# Interface edits in a nanobody designed against a bacterial cold-shock protein

The starting design was a 126-residue nanobody (VHH) that could not be placed reliably on its target, a bacterial member of the cold-shock DNA-binding protein family. Structures and outcomes alike were computed, and none was confirmed by experiment.

Target sequence: MLQEGKIKFFDSQKGFGFISPNEGNKDIFVHRNNVENLGFDQGLKDGEAVEFDVEETSKGLSAINVRSLA

Starting design: QVQLVESGGGLVQAGDSLRLSCAASGRGFSYYDMGWFRQALGKEREFVAVIRWYGDDTYYTDSVKGRFTISRDNAKNTVYLQMNSLKPEDTAVYYCARVFPGLDDVEDYADNADYWGQGTQVTVSS

Computed backbone of the complex, before any changes:
């Protein structure tokens, strides 16, 4: 189910970050590879609005199909 | 850049307590797992304790369970190790490490650490 949120933290060198969903209490892990149209070594900026789906993985919940709304 | 600075080590007698602190610089402290490791002279570095970024879950190596407590203060960017009932076998250099956050996997903390402190010596005399 598609959700919206804002980037809370993104480490562009390590290629991961966290999204604060607009609805819900928990930040959601995101890997760079799951962000649409993000170039190598690029990251998302703190506060950037995104839409995304949530997938349950063996390591927990992860954001997929992440797309900037800016 | 991230720096981790341990403090609180020293020379104590068996049965004493010590509290180690690890101050972290850099952004995003609250989004990483934090761990303590130790290395005795002539031995490989071994896992001691980890505290998860989410849910405050903690895990310990068997030899310290019930004696050591890991905790964190995200407002101060600091992780602690309370060490009670110290034994000579606890003598080591203790290292703080920042660990890549696992959503549910704790199998290999050392391999997922990206920054290490310089260490603080703990010596426990009999």
């Amino acid at each position: 189910m598609l959700q919206e949120g804002k980037i809370k933290f993104f480490d562009s060198q390590k290629g991961f970050g966290f999204i604060s969903p607009n609805e819900g209490n928990k930040d959601i892990f995101v890997h760079r590879n799951n962000v649409e149209n993000l170039g190598f070594d690029q990251g998302l900026k703190d506060g950037e609005a995104v839409e995304f789906d949530v997938e349950e993985t063996s390591k927990g919940l992860s954001a997929i199909n992440v797309r900037s709304l800016a | 850049q991230v720096q981790l600075v341990e403090s609180g080590g020293g020379l104590v007698q068996a049965g004493d307590s010590l509290r180690l602190s690890c101050a972290a610089s850099g952004r995003g402290f609250s989004y990483y797992d934090m761990g303590w490791f130790r290395q005795a002279l002539g031995k490989e570095r071994e896992f001691v304790a980890v505290i998860r970024w989410y849910g405050d879950d903690t895990y310990y190596t068997d030899s310290v369970k019930g004696r050591f407590t890991i905790s964190r203060d995200n407002a101060k960017n600091t992780v602690y190790l309370q060490m009670n009932s110290l034994k000579p076998e606890d003598t080591a250099v203790y290292y703080c490490a920042r660990v890549f956050p696992g959503l549910d996997d704790v199998e290999d903390y050392a391999d997922n650490a990206d920054y290490w402190g310089q260490g603080t010596q703990v010596t426990v005399s009999s």

Residues were numbered sequentially along each chain, without an antibody numbering scheme, and CDR1, CDR2 and CDR3 denote the binder's recognition loops. Each trial was made from and compared with the parent, the best design up to that point.

## The CDR3 and CDR2 loops

In trial 1, L103M in CDR3 left predicted affinity essentially unchanged. Methionine replaced a branched hydrophobic side chain with a more flexible one, but the binder's placement remained too uncertain for contacts to be assigned. The starting design stayed the parent.

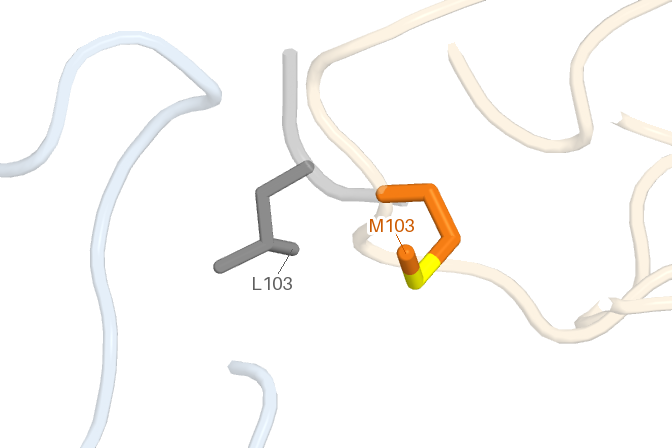
L103M with the old binder laid onto the new pose, showing the old side chain in gray and the new in orange, with no target residues (blue in close-ups) near enough to draw. Here and below, any dashes link polar atoms that lie close in one sampled model; the description keeps to bonds found in a majority of the models.

Trial 2, D105Q, was also computed to be neutral and was not kept. Removing this negative charge from CDR3 still gave no dependable arrangement of the two proteins.

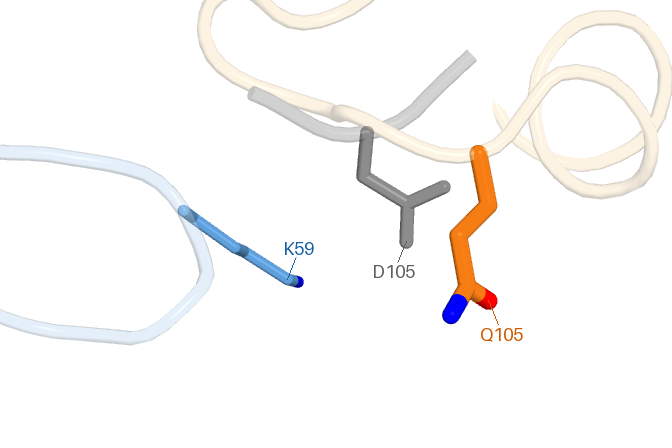
D105Q, shown with target Lys59.

Predicted affinity increased in trial 3 with W53Y in CDR2, and the variant became the parent. The binder now took a defined position, with its Tyr53 against Phe18 on a strand of the target. The smaller ring may have fitted this aromatic surface more readily, although the uncertain placement of the tryptophan design prevented a direct comparison.

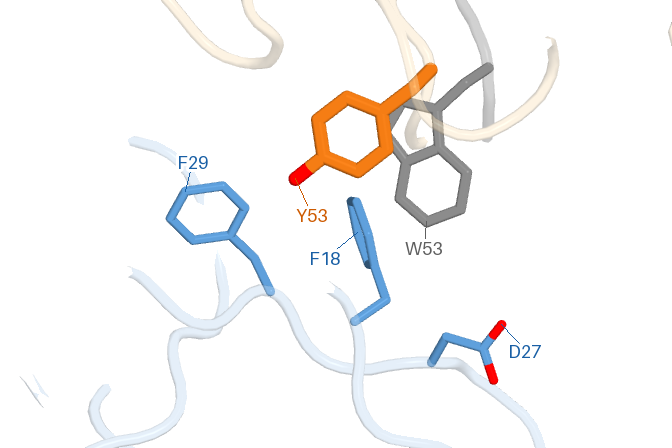
W53Y, shown with target Phe18, Asp27 and Phe29.

## CDR1 and the target's aromatic face

Trial 4 introduced G28F, with no appreciable change in predicted affinity. Glycine had only grazed target Phe9, whereas phenylalanine packed against it. Binder Tyr54 also reached target Gly60, and binder Arg52 met target Lys59, bringing positive charges close together. Meanwhile, binder Arg27 and Tyr32 left target Phe9, and Tyr32 lost its hydrogen bond to target Asp11. Gains and losses may have cancelled, and the parent was retained.

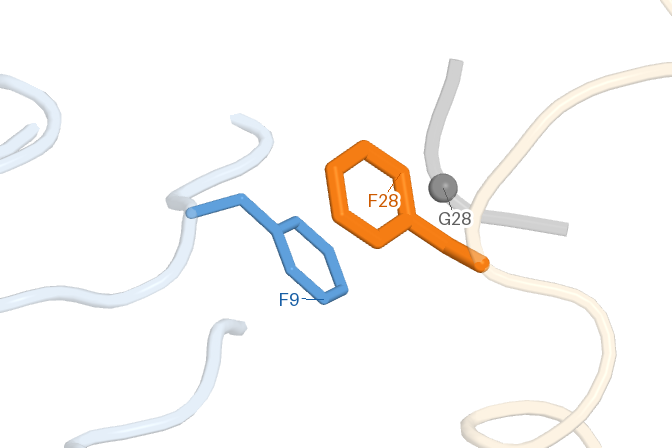
G28F, shown with target Phe9.

Y31W, in trial 5, was computed to be unfavorable and was discarded. Binder Tyr31 had lain against target Phe9, Phe18 and Asp27 and formed a hydrogen bond to that aspartate. With tryptophan, the complex was no longer well defined. The site probably suited the size and hydroxyl group of tyrosine better than the bulkier indole.

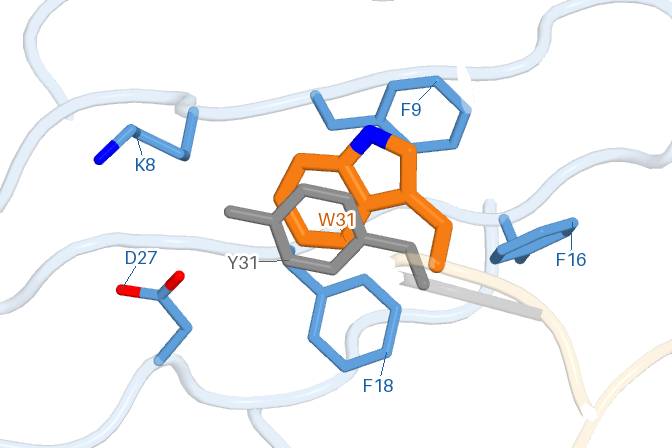
Y31W with the variant laid onto the parent's pose, shown with target Lys8, Phe9, Phe16, Phe18 and Asp27.

In trial 6, Y32L decreased predicted affinity sharply and was rejected. Binder Tyr32 had contacted target Phe9 and Phe16 while hydrogen bonding to target Asp11, and the leucine variant could not be positioned reliably. Leucine offered neither an aromatic ring nor a hydroxyl group, so either loss could have contributed.

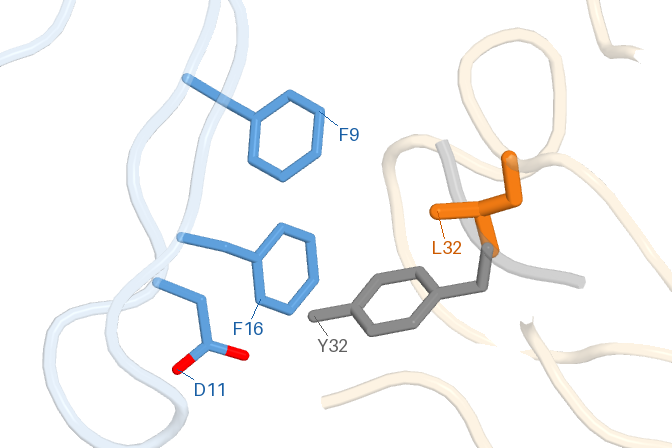
Y32L, shown with target Phe9, Asp11 and Phe16.

Trial 7, R27L, lowered predicted affinity and was not carried forward. In the parent, binder Arg27 rested on target Phe9 and formed a salt bridge with target Asp46. Leucine could have supplied hydrophobic contact but no charge pairing, which may explain why the binder's placement became uncertain.

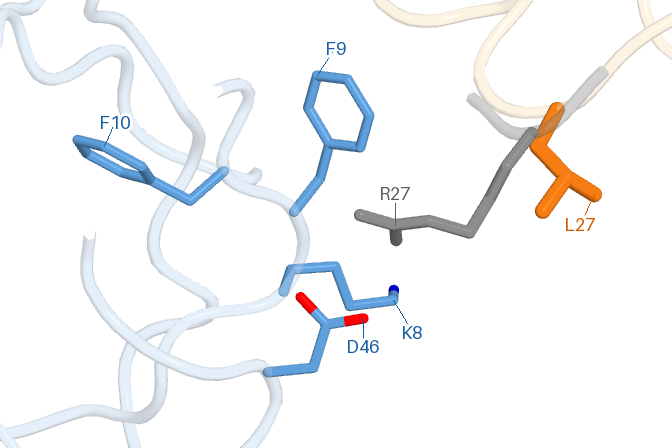
R27L, shown with target Lys8, Phe9, Phe10 and Asp46.

The combination R27K+Y32N in trial 8 was computed to be unfavorable, so the parent stood. Lysine preserved the positive charge that had paired with target Asp46. Asparagine could still form hydrogen bonds, but lacked the length of tyrosine and the ring that had met target Phe9 and Phe16. No reliable complex emerged, and the effects of the two edits could not be separated.

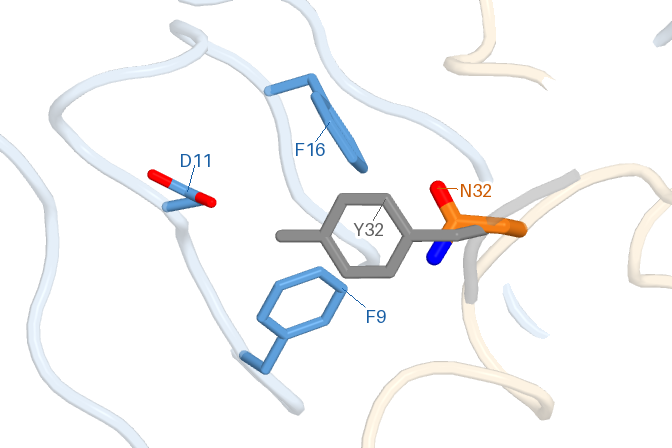
Y32N, shown with target Phe9, Asp11 and Phe16.

With Y32F+Y53W in trial 9, predicted affinity decreased, and neither edit was kept. The first removed the hydroxyl group available to target Asp11, the second restored tryptophan where tyrosine had met target Phe18, and the binder lost its defined position. Given trial 3, the reversion might have been sufficient, so the importance of the binder's Tyr32 hydroxyl remained unresolved.

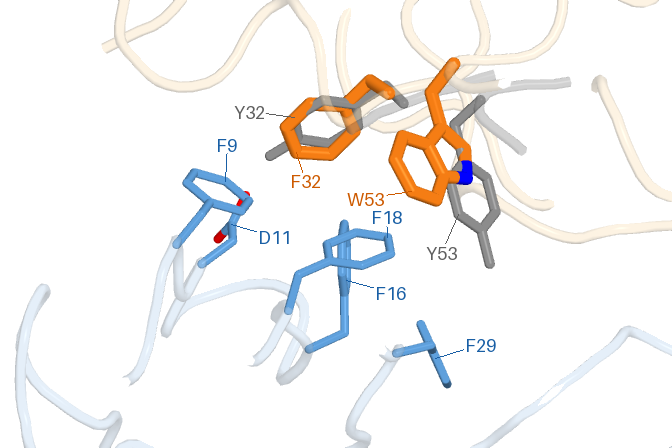
Y32F+Y53W, shown with target Phe9, Asp11, Phe16, Phe18 and Phe29.

## CDR3, binder position 28 and the target's lysine-bearing loops

Trial 10, F100P, was computed to be favorable and supplied the new parent. Binder Phe100 had contacted target Lys14, Phe16 and Phe29. Proline kept the contacts with Lys14 and Phe16, while the neighboring binder Pro101 took over the one with Phe29. A smaller, more constrained residue may have helped CDR3 settle against the target's rings.

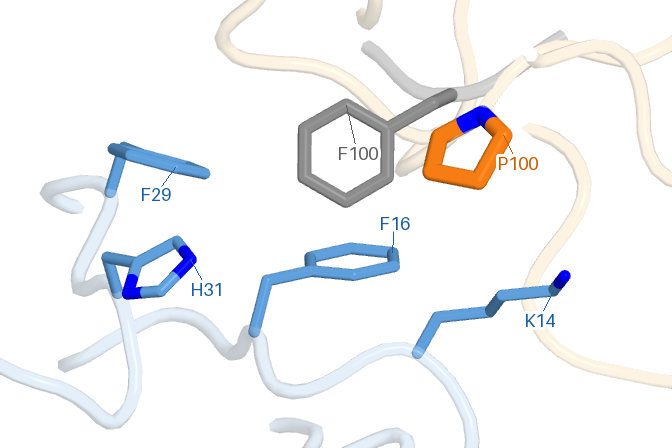
F100P, shown with target Lys14, Phe16, Phe29 and His31.

In trial 11, G28F+G102H produced a large increase in predicted affinity, and both edits were carried forward. Each glycine had made only marginal contact. Binder Phe28 now lay against target Phe9, while binder His102 engaged target Phe29, Lys59 and Gly60 and hydrogen bonded to the Lys59 backbone.

Elsewhere, binder Tyr31 gained contact with target Lys8, and binder Tyr54 exchanged a hydrogen bond to target Asp27 for packing against target Lys59 and Gly60. Binder Arg27 gave up target Phe9 and its salt bridge to target Asp46. The neutral result for G28F in trial 4 suggested a role for His102, but that trial used a different parent, and the edits may have acted together.

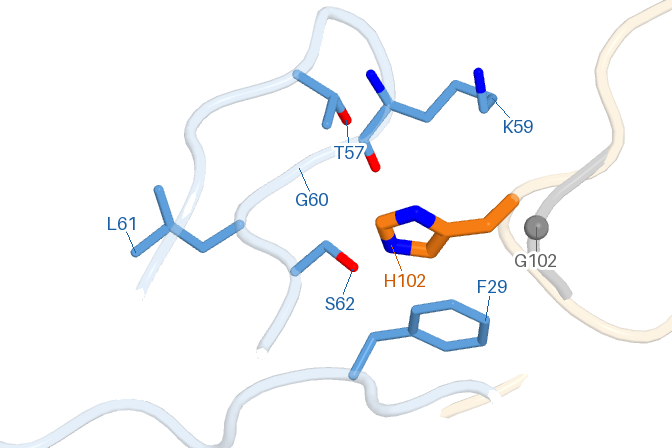
G102H, shown with target Phe29, Thr57, Lys59, Gly60, Leu61 and Ser62.

F28N+D104Y, in trial 12, made little difference to predicted affinity and was not adopted. Binder Asn28 still packed against target Phe9, so that contact did not require a ring. Binder Asp104 had formed a salt bridge with target Lys59, whereas tyrosine only brushed target Lys14 and Lys59. Binder Asp105 took up the salt bridge, possibly compensating. In addition, the charge of binder Arg52 came near that of target Lys59, and binder Asn112 lost a backbone hydrogen bond to target Lys14.

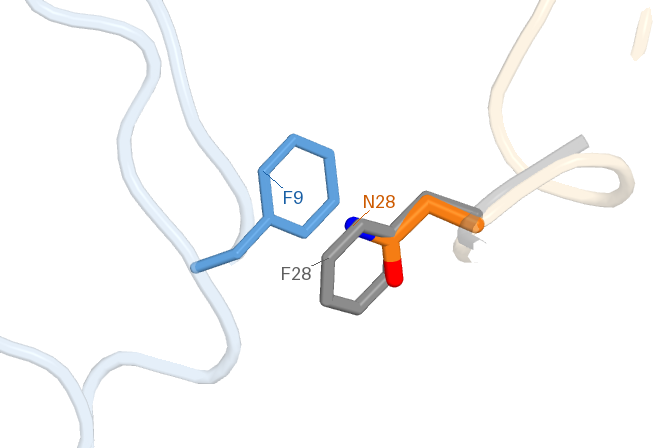
F28N, shown with target Phe9.

Trial 13 combined F28G+D104N, and predicted affinity decreased, leaving the parent in place. Binder Gly28 scarcely reached target Phe9, and the salt bridge to target Lys59 disappeared, this time without replacement. Binder Tyr31 and Tyr54 lost contact with target Lys8 and Gly60, respectively, although binder Arg27 paired again with target Asp46 and binder Asp114 met target Lys14. Lost packing, lost charge pairing or both could have caused the decrease.

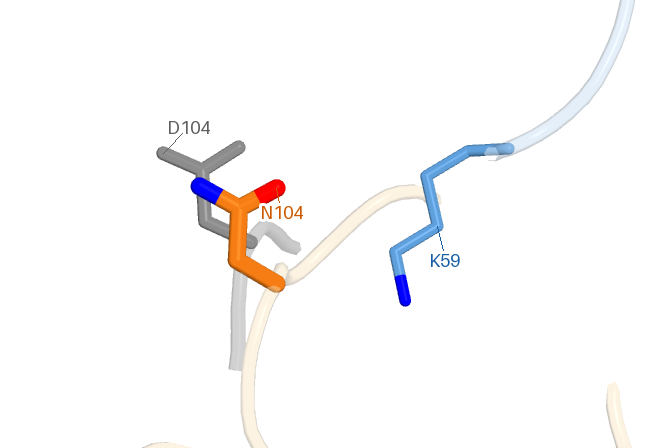
D104N, shown with target Lys59.

The single edit H102M in trial 14 was computed to be unfavorable and was dropped. Methionine maintained contact with target Phe29 and Lys59, but lost target Gly60 and the hydrogen bond to the Lys59 backbone. Histidine thus appeared to offer more than bulk, probably because its polar ring could both pack against this loop and bond to its main chain.

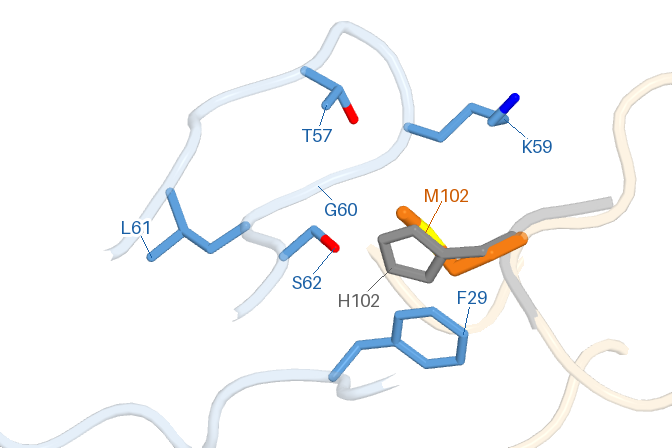
H102M, shown with target Phe29, Thr57, Lys59, Gly60, Leu61 and Ser62.

## Acidic CDR3 residues and the surroundings of target Asp11

In trial 15, D114N decreased predicted affinity, so aspartate was retained. Binder Asp114 had sat close to target Asp11, which was also negatively charged. Asparagine removed that apparent repulsion, hydrogen bonded to Asp11 and packed against target Lys14. These seemingly helpful contacts did not explain the outcome.

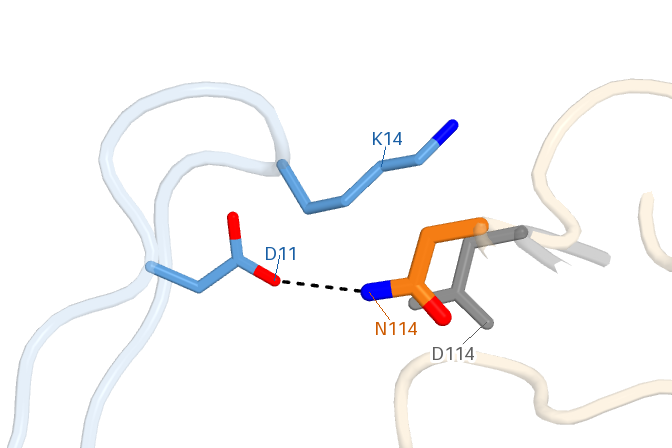
D114N, shown with target Asp11 and Lys14.

Predicted affinity held about level in trial 16 with D108E, which was not kept. Neither side chain made a persistent contact with the target, consistent with a conservative substitution outside the interface.

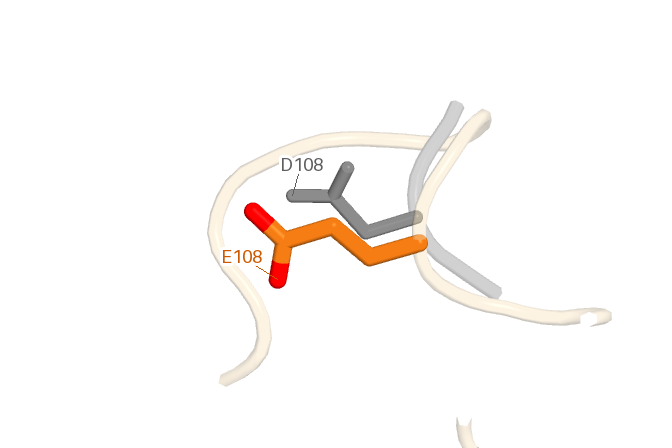
D108E, with no target residue near enough to draw.

Trial 17, Y32L+L103I, was computed to be strongly unfavorable and was rejected. Binder Leu32 still contacted target Phe16 but could not reproduce the tyrosine's hydrogen bond to target Asp11. Binder position 103 only skimmed target Lys59 with either side chain. Y32L was the likelier cause, since it had been similarly costly alone in trial 6, although L103I was never tested separately.

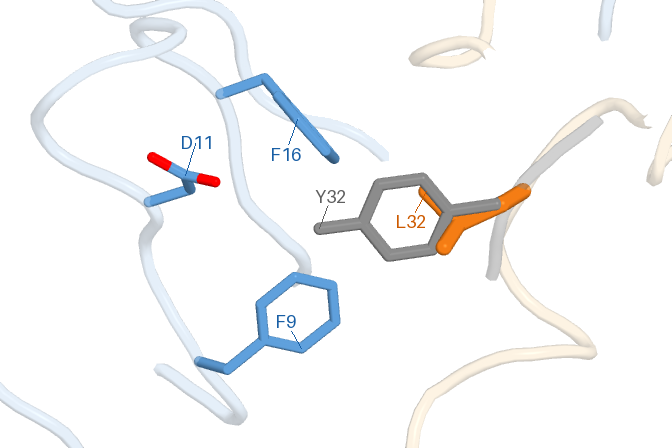
Y32L, shown with target Phe9, Asp11 and Phe16.

## The interface as a whole

The best design was that of trial 11, which carried G28F+W53Y+F100P+G102H relative to the start. Its predicted affinity was far higher than that of the starting design, and its modelled interface was well defined.

Final design: QVQLVESGGGLVQAGDSLRLSCAASGRFFSYYDMGWFRQALGKEREFVAVIRYYGDDTYYTDSVKGRFTISRDNAKNTVYLQMNSLKPEDTAVYYCARVPPHLDDVEDYADNADYWGQGTQVTVSS

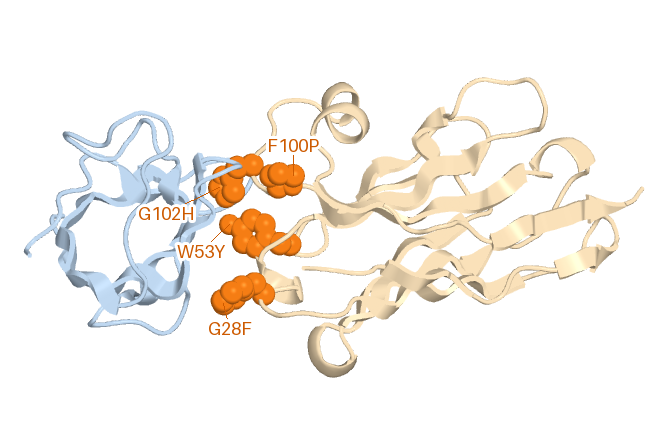
The final complex, with the target in pale blue, the binder in pale orange and the side chains that differ from the start as orange spheres.

Overall, the predictions favored a binder that covered target Phe9, Phe16, Phe18 and Phe29 with rings of moderate size and made polar contacts around them. In CDR1, this meant tyrosines at positions 31 and 32, which combined packing with hydrogen bonds to target Asp27 and Asp11, respectively. Binder position 28 reached target Phe9 with either phenylalanine or asparagine. In CDR2, tyrosine was preferred to tryptophan at position 53, against target Phe18.

In CDR3, the predictions favored proline at position 100, packing alongside binder Pro101 on the aromatic face, and histidine at position 102, against the target's Lys59–Gly60 loop. Binder Arg52 and Tyr54 also lined that loop, and an aspartate at binder position 104 or 105 paired with the lysine.

The predictions argued against tryptophan at binder positions 31 and 53, methionine at 102, asparagine at 114 and, most strongly, leucine at 32. Leucine at binder position 27 was also disfavored in a parent whose arginine still paired with target Asp46.